# Designing a nanobody against an ArsR family regulator

The target is a DNA-binding transcriptional regulator of the ArsR family from Neorhizobium.

Target sequence: MPTTIHSETFLAKAAELLSAMANHKRMLILNILSKEEVSVGSLAVMTELSQLALSQHLGKLKGASLVQTRRDAQTIFYRCDSVAVIQVLATLSCIFGKTQKTSEIVGTADRKLPSVITSSLLPA

Starting nanobody, numbered sequentially along the chain: QVQLVESGGGLVQAGGSLRLSCAASGFTVSSTGTYWYRQAPGKEREWVAAIYSTGGPTEYADSVKGRFTISRDNAKNTVYLQMNSLKPEDTAVYYCYVRLGGSYWGQGTQVTVSA

All structures and effects on binding described here are computed, and none is measured in an experiment.

## Design 1: Ser31→Thr/Ser53→His

What happens when two of the binder's serines grow larger? Ser31 in CDR1 has no stable contact, while Ser53 in CDR2 hydrogen-bonds to the target's Glu36, partly through its own backbone.

Result: Predicted binding is weaker, so the starting nanobody remains the parent, the best design so far. The variant cannot be placed reliably on the target, and neither change can be singled out.

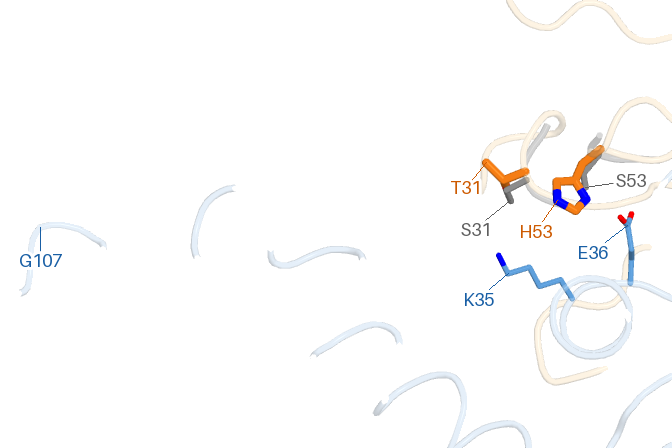
Ser31→Thr/Ser53→His near target Lys35 and Glu36, with old side chains in gray, new ones in orange and target residues in blue. Throughout, dashed lines are the polar contacts of just the one model drawn; some don't hold up in repeat predictions, and the text doesn't count them.

## Design 2: Arg99→Asn/Leu100→Gln

How do two neutral amides fare in CDR3? The binder's Arg99 forms a salt bridge with target Asp81, rests against Arg79 and hydrogen-bonds to the backbone of Leu33, Ser34 and Cys80. Leu100 makes no lasting contact.

Result: This is a poorer predicted binder, and the parent stays. Its binding position is uncertain. Asparagine lacks arginine's reach and charge, a plausible cause, though the leucine change may contribute.

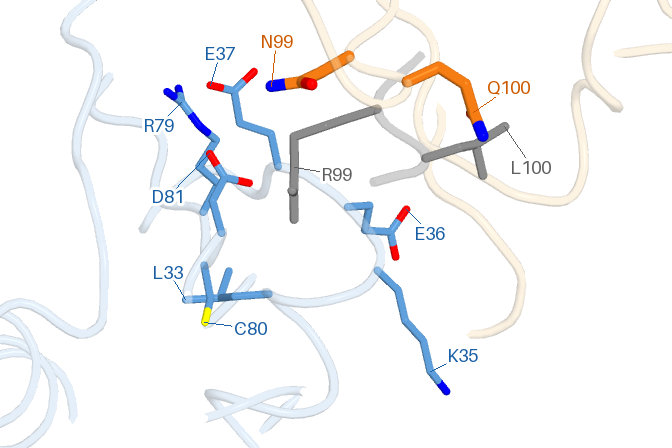
Arg99→Asn/Leu100→Gln with target Leu33, Arg79, Cys80 and Asp81.

## Design 3: Ser31→Arg/Tyr52→Trp

What does extra bulk do at these CDR1 and CDR2 positions? Ser31 has no regular partner. Tyr52 lies against the target's Glu36, Val38, Ser42 and Met46 and hydrogen-bonds to the backbone of Ser39.

Result: The design underperforms in silico and is dropped. No dependable complex emerges. Tryptophan may fit poorly in the tyrosine's place and lacks its hydroxyl, but the new arginine could also be responsible.

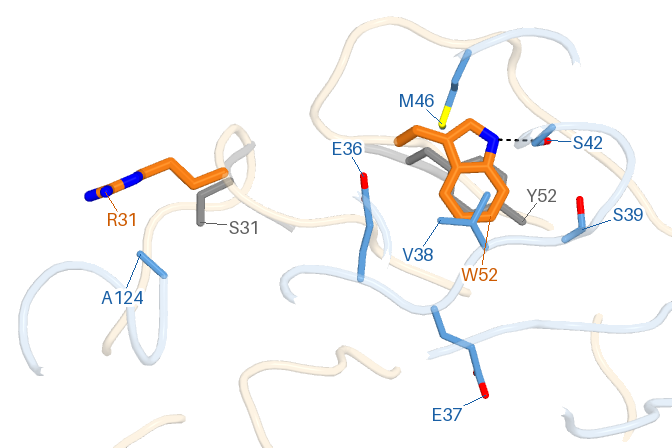
Ser31→Arg/Tyr52→Trp with target Glu36, Val38, Ser39, Ser42 and Met46.

## Design 4: Ser53→Arg/Arg99→Thr

What if CDR2 gains an arginine while CDR3 loses one? The binder's Ser53 bonds to target Glu36, and Arg99 holds Asp81 and the nearby target backbone.

Result: The pair is expected to reduce affinity, so the parent is unchanged. The docking is again uncertain. Both designs lacking Arg99 fall behind, which suggests that its salt bridge matters, although each carries another change.

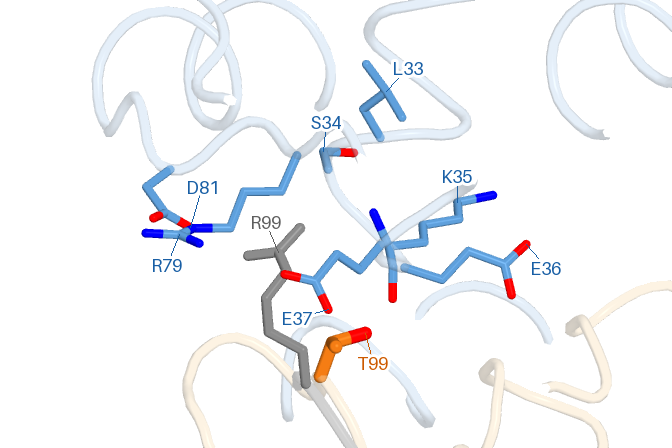
Arg99→Thr, superimposed on the parent's pose, with target Leu33, Ser34, Arg79 and Asp81.

## Design 5: Ser53→Arg/Gly55→Leu

How does the same arginine behave alongside a leucine in CDR2? Ser53 hydrogen-bonds to the target's Glu36, whereas Gly55 has no consistent contact.

Result: Predicted binding is stronger, and this design becomes the parent. Arg53 keeps the backbone bond to Glu36 and lies along target Lys35, despite their like charges. Leu55 meets Met46 on a target helix, and the binder's Tyr97 gains a hydrogen bond to Glu37. Added nonpolar contact may explain the gain, but the credit cannot be divided.

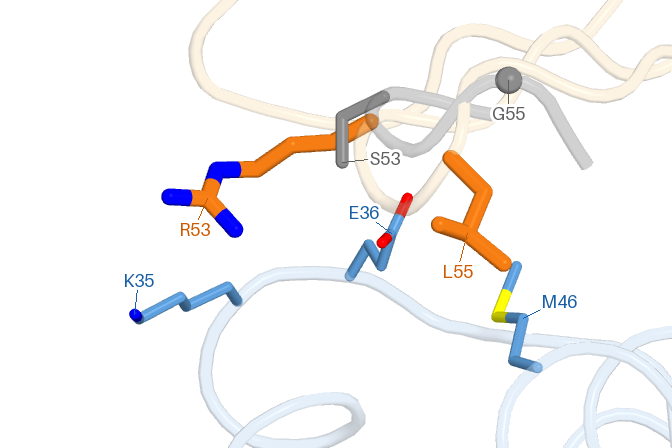
Ser53→Arg/Gly55→Leu with target Lys35, Glu36 and Met46.

## Design 6: Tyr35→Asn/Tyr97→His

What follows when two tyrosines give way to smaller polar residues? Both contact Glu37 in a target loop: Tyr35 of CDR1 presses against it and bonds to its backbone, and Tyr97 of CDR3 also hydrogen-bonds to it.

Result: This is a much poorer predicted binder, and the parent stands. The model finds no convincing placement. Shorter side chains probably loosen the hold on Glu37, though their separate effects are unknown.

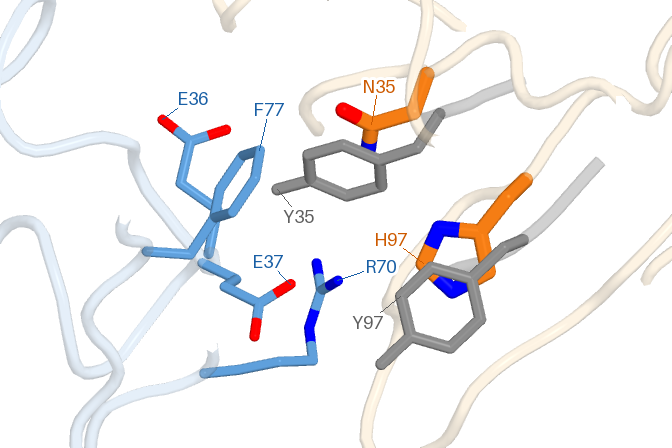
Tyr35→Asn/Tyr97→His with target Glu37, Arg70 and Phe77.

## Design 7: Tyr35→Trp

What about a larger ring at this CDR1 position alone? Tyr35 provides both packing and a hydrogen bond at the target's Glu37.

Result: The change is expected to reduce affinity sharply and is discarded. With no trustworthy pose, the cause must be inferred: tryptophan may be too wide, and it cannot put a hydroxyl where tyrosine does.

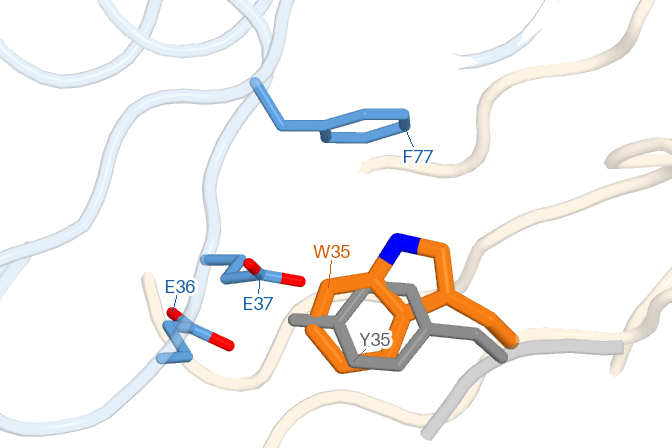
Tyr35→Trp with target Glu36, Glu37 and Phe77.

## Design 8: Gly102→Arg/Ser103→Glu

What do opposite charges do late in CDR3? Neither Gly102 nor Ser103 touches the target consistently.

Result: The design outperforms the parent in silico and replaces it. Glu103 forms a salt bridge with Arg70 on a target strand, and the binder's Tyr97 now also leans on Glu37. Arg102 finds no stable partner. The new charge pair is the likeliest explanation, although an indirect effect of Arg102 remains possible.

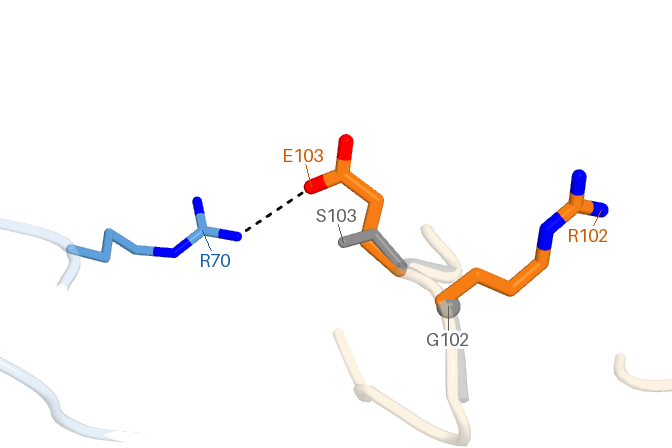
Gly102→Arg/Ser103→Glu with target Arg70, the old binder superimposed on the new pose.

## Design 9: Pro57→Arg

What happens when a rigid CDR2 residue becomes long and flexible? The binder's Pro57 rests on target Met46.

Result: Predicted binding is much stronger, making this the new parent. Arg57 stretches across the target's Ser42, Val45 and Met46 and hydrogen-bonds to Ser42. It forms no salt bridge, so the benefit probably comes from a side chain that both covers nonpolar helix surface and offers a hydrogen-bond donor.

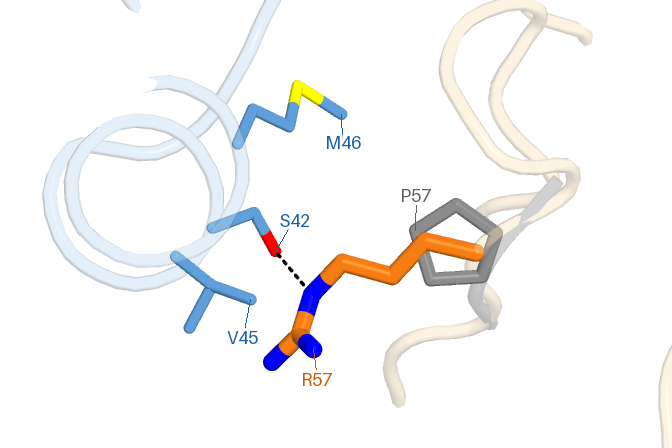
Pro57→Arg with target Ser42, Val45 and Met46.

## Design 10: Arg53→Thr/Glu103→His

How does the binder respond to giving up these two charges? Arg53 in CDR2 lies along target Lys35 and bonds through its backbone to Glu36. Glu103 in CDR3 pairs with target Arg70.

Result: Affinity is expected to fall, and the parent is kept. Thr53 hydrogen-bonds to Glu36, as does the backbone of the binder's Gly33. However, His103 has no steady partner, and binder residues Tyr97 and Arg99 stop packing against Glu37. The lost salt bridge is a reasonable suspect, though it is not tested alone.

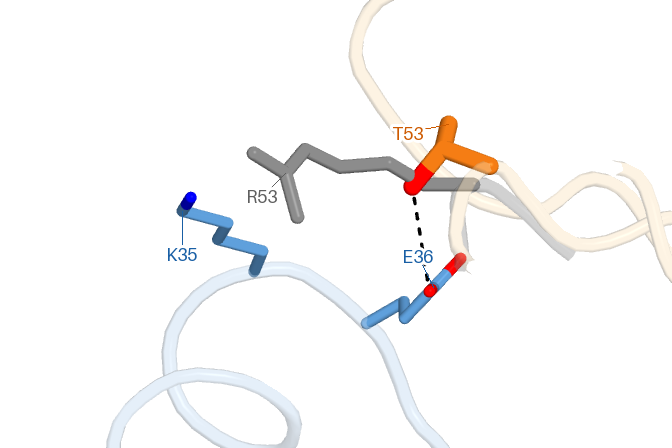
Arg53→Thr with target Lys35 and Glu36.

## Design 11: Ser31→Ala/Arg53→Ser

What is the effect of smaller residues facing the target's Lys35? The binder's Ser31 only grazes it, while Arg53 lies against it and keeps a backbone bond to Glu36.

Result: Predicted binding is essentially unchanged, so the parent stays. Ala31 still just brushes Lys35. Ser53 preserves the backbone bond to Glu36, and the binder's Gly33 adds its own. Arginine appears dispensable here, perhaps because its packing is offset by repulsion from the lysine.

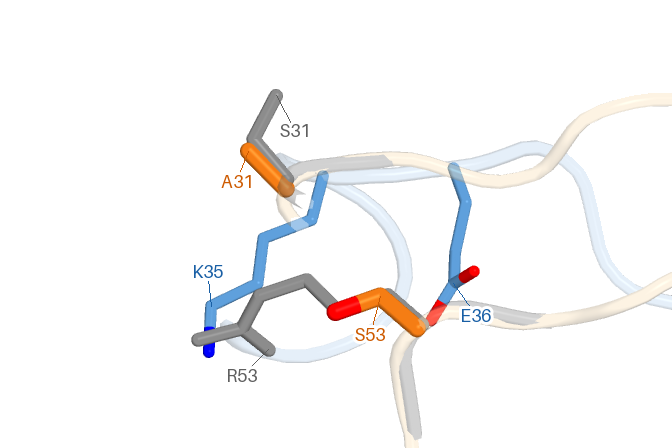
Ser31→Ala/Arg53→Ser with target Lys35 and Glu36.

## Design 12: Leu55→Thr/Tyr97→Phe

What if CDR2 gains a hydroxyl and CDR3 loses one? Leu55 touches the target's Met46. Tyr97 sits against target Glu37 and now hydrogen-bonds to both it and Arg70.

Result: The design performs about as well as the parent in silico and is not adopted. Thr55 has no stable contact, and Phe97 rests on Arg70 without the hydrogen bonds. The lost interactions may be minor in this parent, or the ring's packing may compensate.

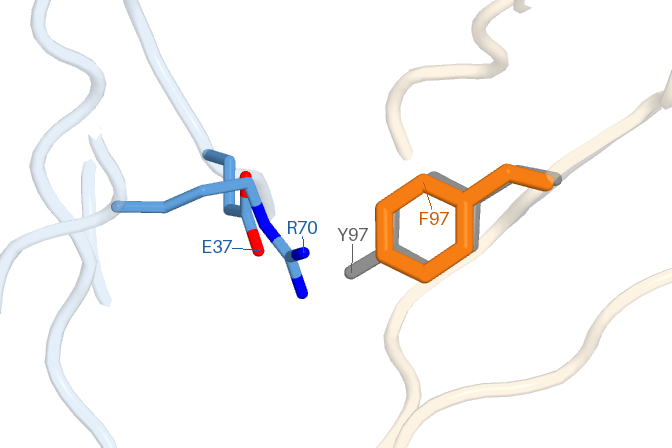
Tyr97→Phe with target Glu37 and Arg70.

## Design 13: Tyr35→Phe/Tyr52→Phe

What happens when these CDR1 and CDR2 rings lose their hydroxyls? Tyr35 bonds to the backbone of target Glu37 and Tyr52 to that of Ser39, and both also supply packing.

Result: This is a poorer predicted binder, and the parent remains. Phe35 contacts the target's Glu37 and Phe77, while Phe52 retains Val38, Ser42 and Met46. Packing against Glu36 passes to the binder's Arg53. Since the rings stay engaged but the hydrogen bonds vanish, at least one hydroxyl probably matters.

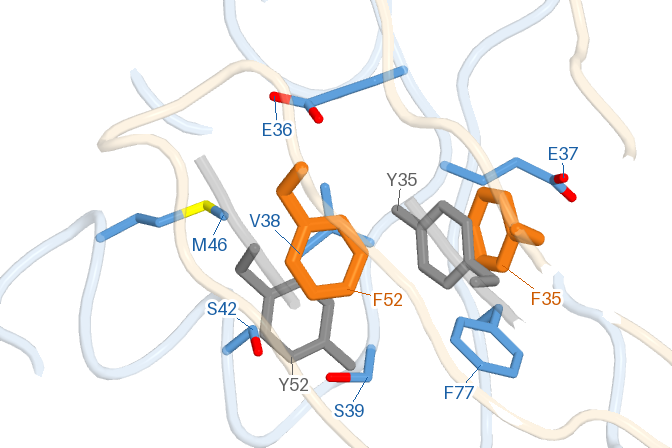
Tyr35→Phe/Tyr52→Phe with target Glu37, Val38, Ser39, Ser42, Met46 and Phe77.

## Design 14: Arg53→Gly

What if this CDR2 side chain is removed entirely? Arg53 runs alongside the target's Lys35, and its backbone bonds to Glu36.

Result: Predicted binding is far weaker, and the change is rejected. Gly53 keeps the backbone bond but loses Lys35, and the binder shifts on the target. Because serine is tolerated in design 11, lost bulk is an unlikely explanation. Glycine's flexibility may instead unsettle the loop.

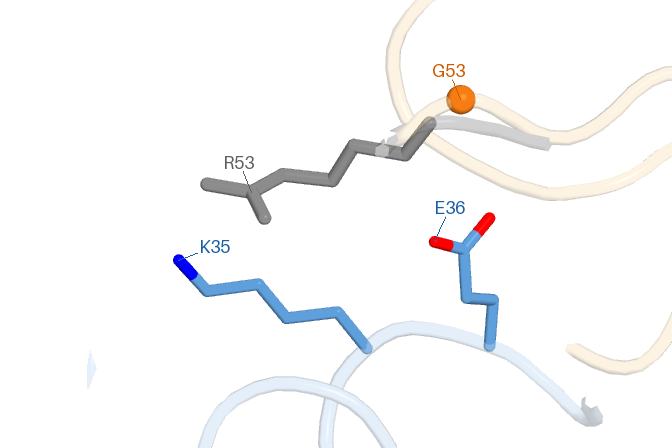
Arg53→Gly with target Lys35 and Glu36.

## Design 15: Gly33→Lys

How does a positive side chain fare near the target's acidic loop? Gly33 in CDR1 makes only faint contact with target Lys35 and Glu36.

Result: The design underperforms badly in silico, leaving the parent in place. Its position on the target cannot be resolved. Although nearby glutamates might attract a lysine, there is probably too little room where the binder's backbone approaches the target so closely.

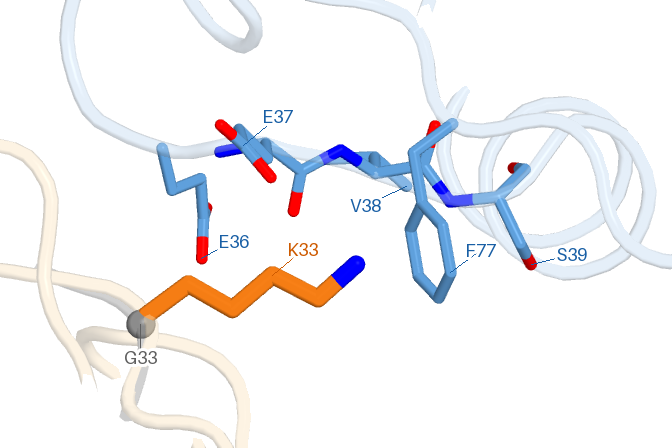
Gly33→Lys, superimposed on the parent's pose, with target Glu36, Glu37, Val38 and Phe77.

## Design 16: Thr54→Tyr

What does an aromatic ring do at this CDR2 position? Thr54 touches target Met46 and hydrogen-bonds to Glu36 through both backbone and side chain.

Result: Little change in affinity is expected, and the parent is retained. Tyr54 keeps the backbone bond and reaches the target's Leu28 and Ile32 as well as Met46. The side-chain bond disappears, however, and the binder's Leu55 leaves Met46. Gains and losses seem to cancel.

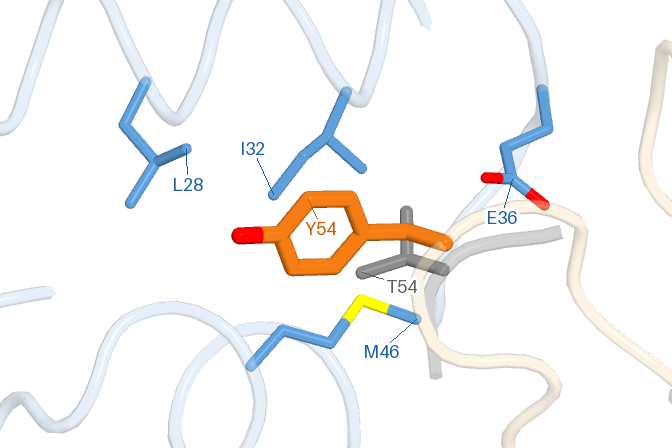
Thr54→Tyr with target Leu28, Ile32, Glu36 and Met46.

## Design 17: Arg53→Val

How does a short, branched, nonpolar residue compare in CDR2? Arg53 places its charge near target Lys35 while packing against it, and its backbone bonds to Glu36.

Result: Predicted binding is about the same, so the parent stays. Val53 nestles against Lys35 and Glu36 and keeps the backbone bond, while the binder's Gly33 also bonds to Glu36. This fits a position where backbone shape matters more than charge.

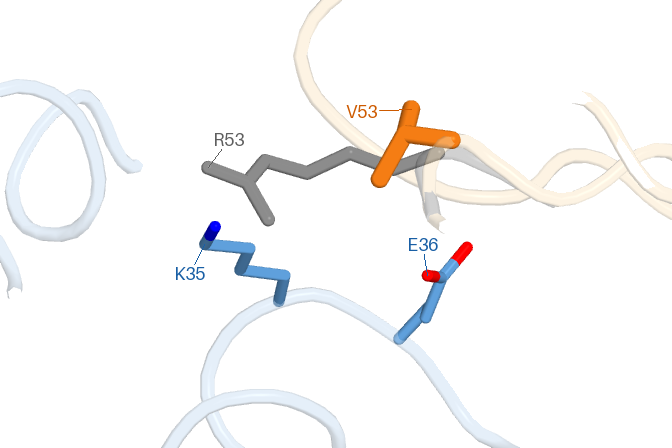
Arg53→Val with target Lys35 and Glu36, the old binder superimposed on the new pose.

## What does this target want from a binder?

The best overall is design 9, carrying Ser53→Arg/Gly55→Leu/Pro57→Arg/Gly102→Arg/Ser103→Glu. It is a much better predicted binder than the starting nanobody, and its interface is modelled with confidence.

Final sequence: QVQLVESGGGLVQAGGSLRLSCAASGFTVSSTGTYWYRQAPGKEREWVAAIYRTLGRTEYADSVKGRFTISRDNAKNTVYLQMNSLKPEDTAVYYCYVRLGREYWGQGTQVTVSA

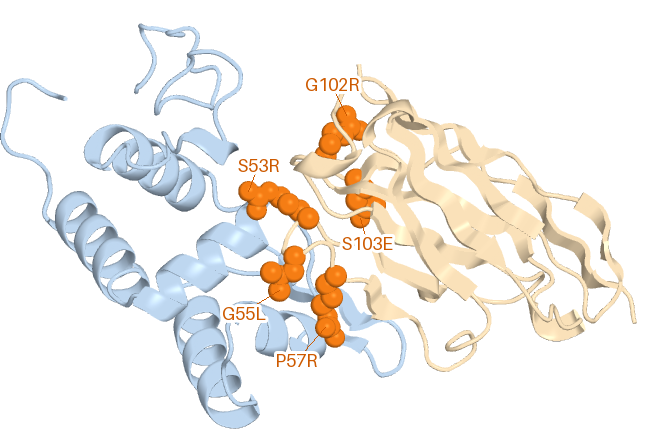
The final complex, with the target in pale blue, the binder in pale orange and side chains that differ from the start as orange spheres.

The predictions favor a binder that grips the target's Glu36 to Ser39 loop with hydrogen bonds and close packing. Tyrosines at binder positions 35 and 52 suit this job, pairing a ring with a hydroxyl that reaches the target backbone. On the neighboring helix, a long side chain with a polar tip is favored across Ser42, Val45 and Met46. Arg57 supplies it and gives the clearest gain from a single change.

Complementary charges in CDR3 also appear favored: Arg99 for target Asp81 and Glu103 for target Arg70, though this evidence comes from paired changes. The binder's Thr32, Trp47 and Glu59 contact target Lys35, the Asp72/Thr75/Phe77 patch and Ser39/Ser42, respectively, but are never varied.

There is more freedom at binder position 53, where arginine, serine and valine give similar predicted binding, and some at 54, 55 and 97. The predictions argue most strongly against glycine at 53, lysine at 33, tryptophan at 35, and shrinking Tyr35 and Tyr97 together. They also discourage removing the hydroxyls of both Tyr35 and Tyr52.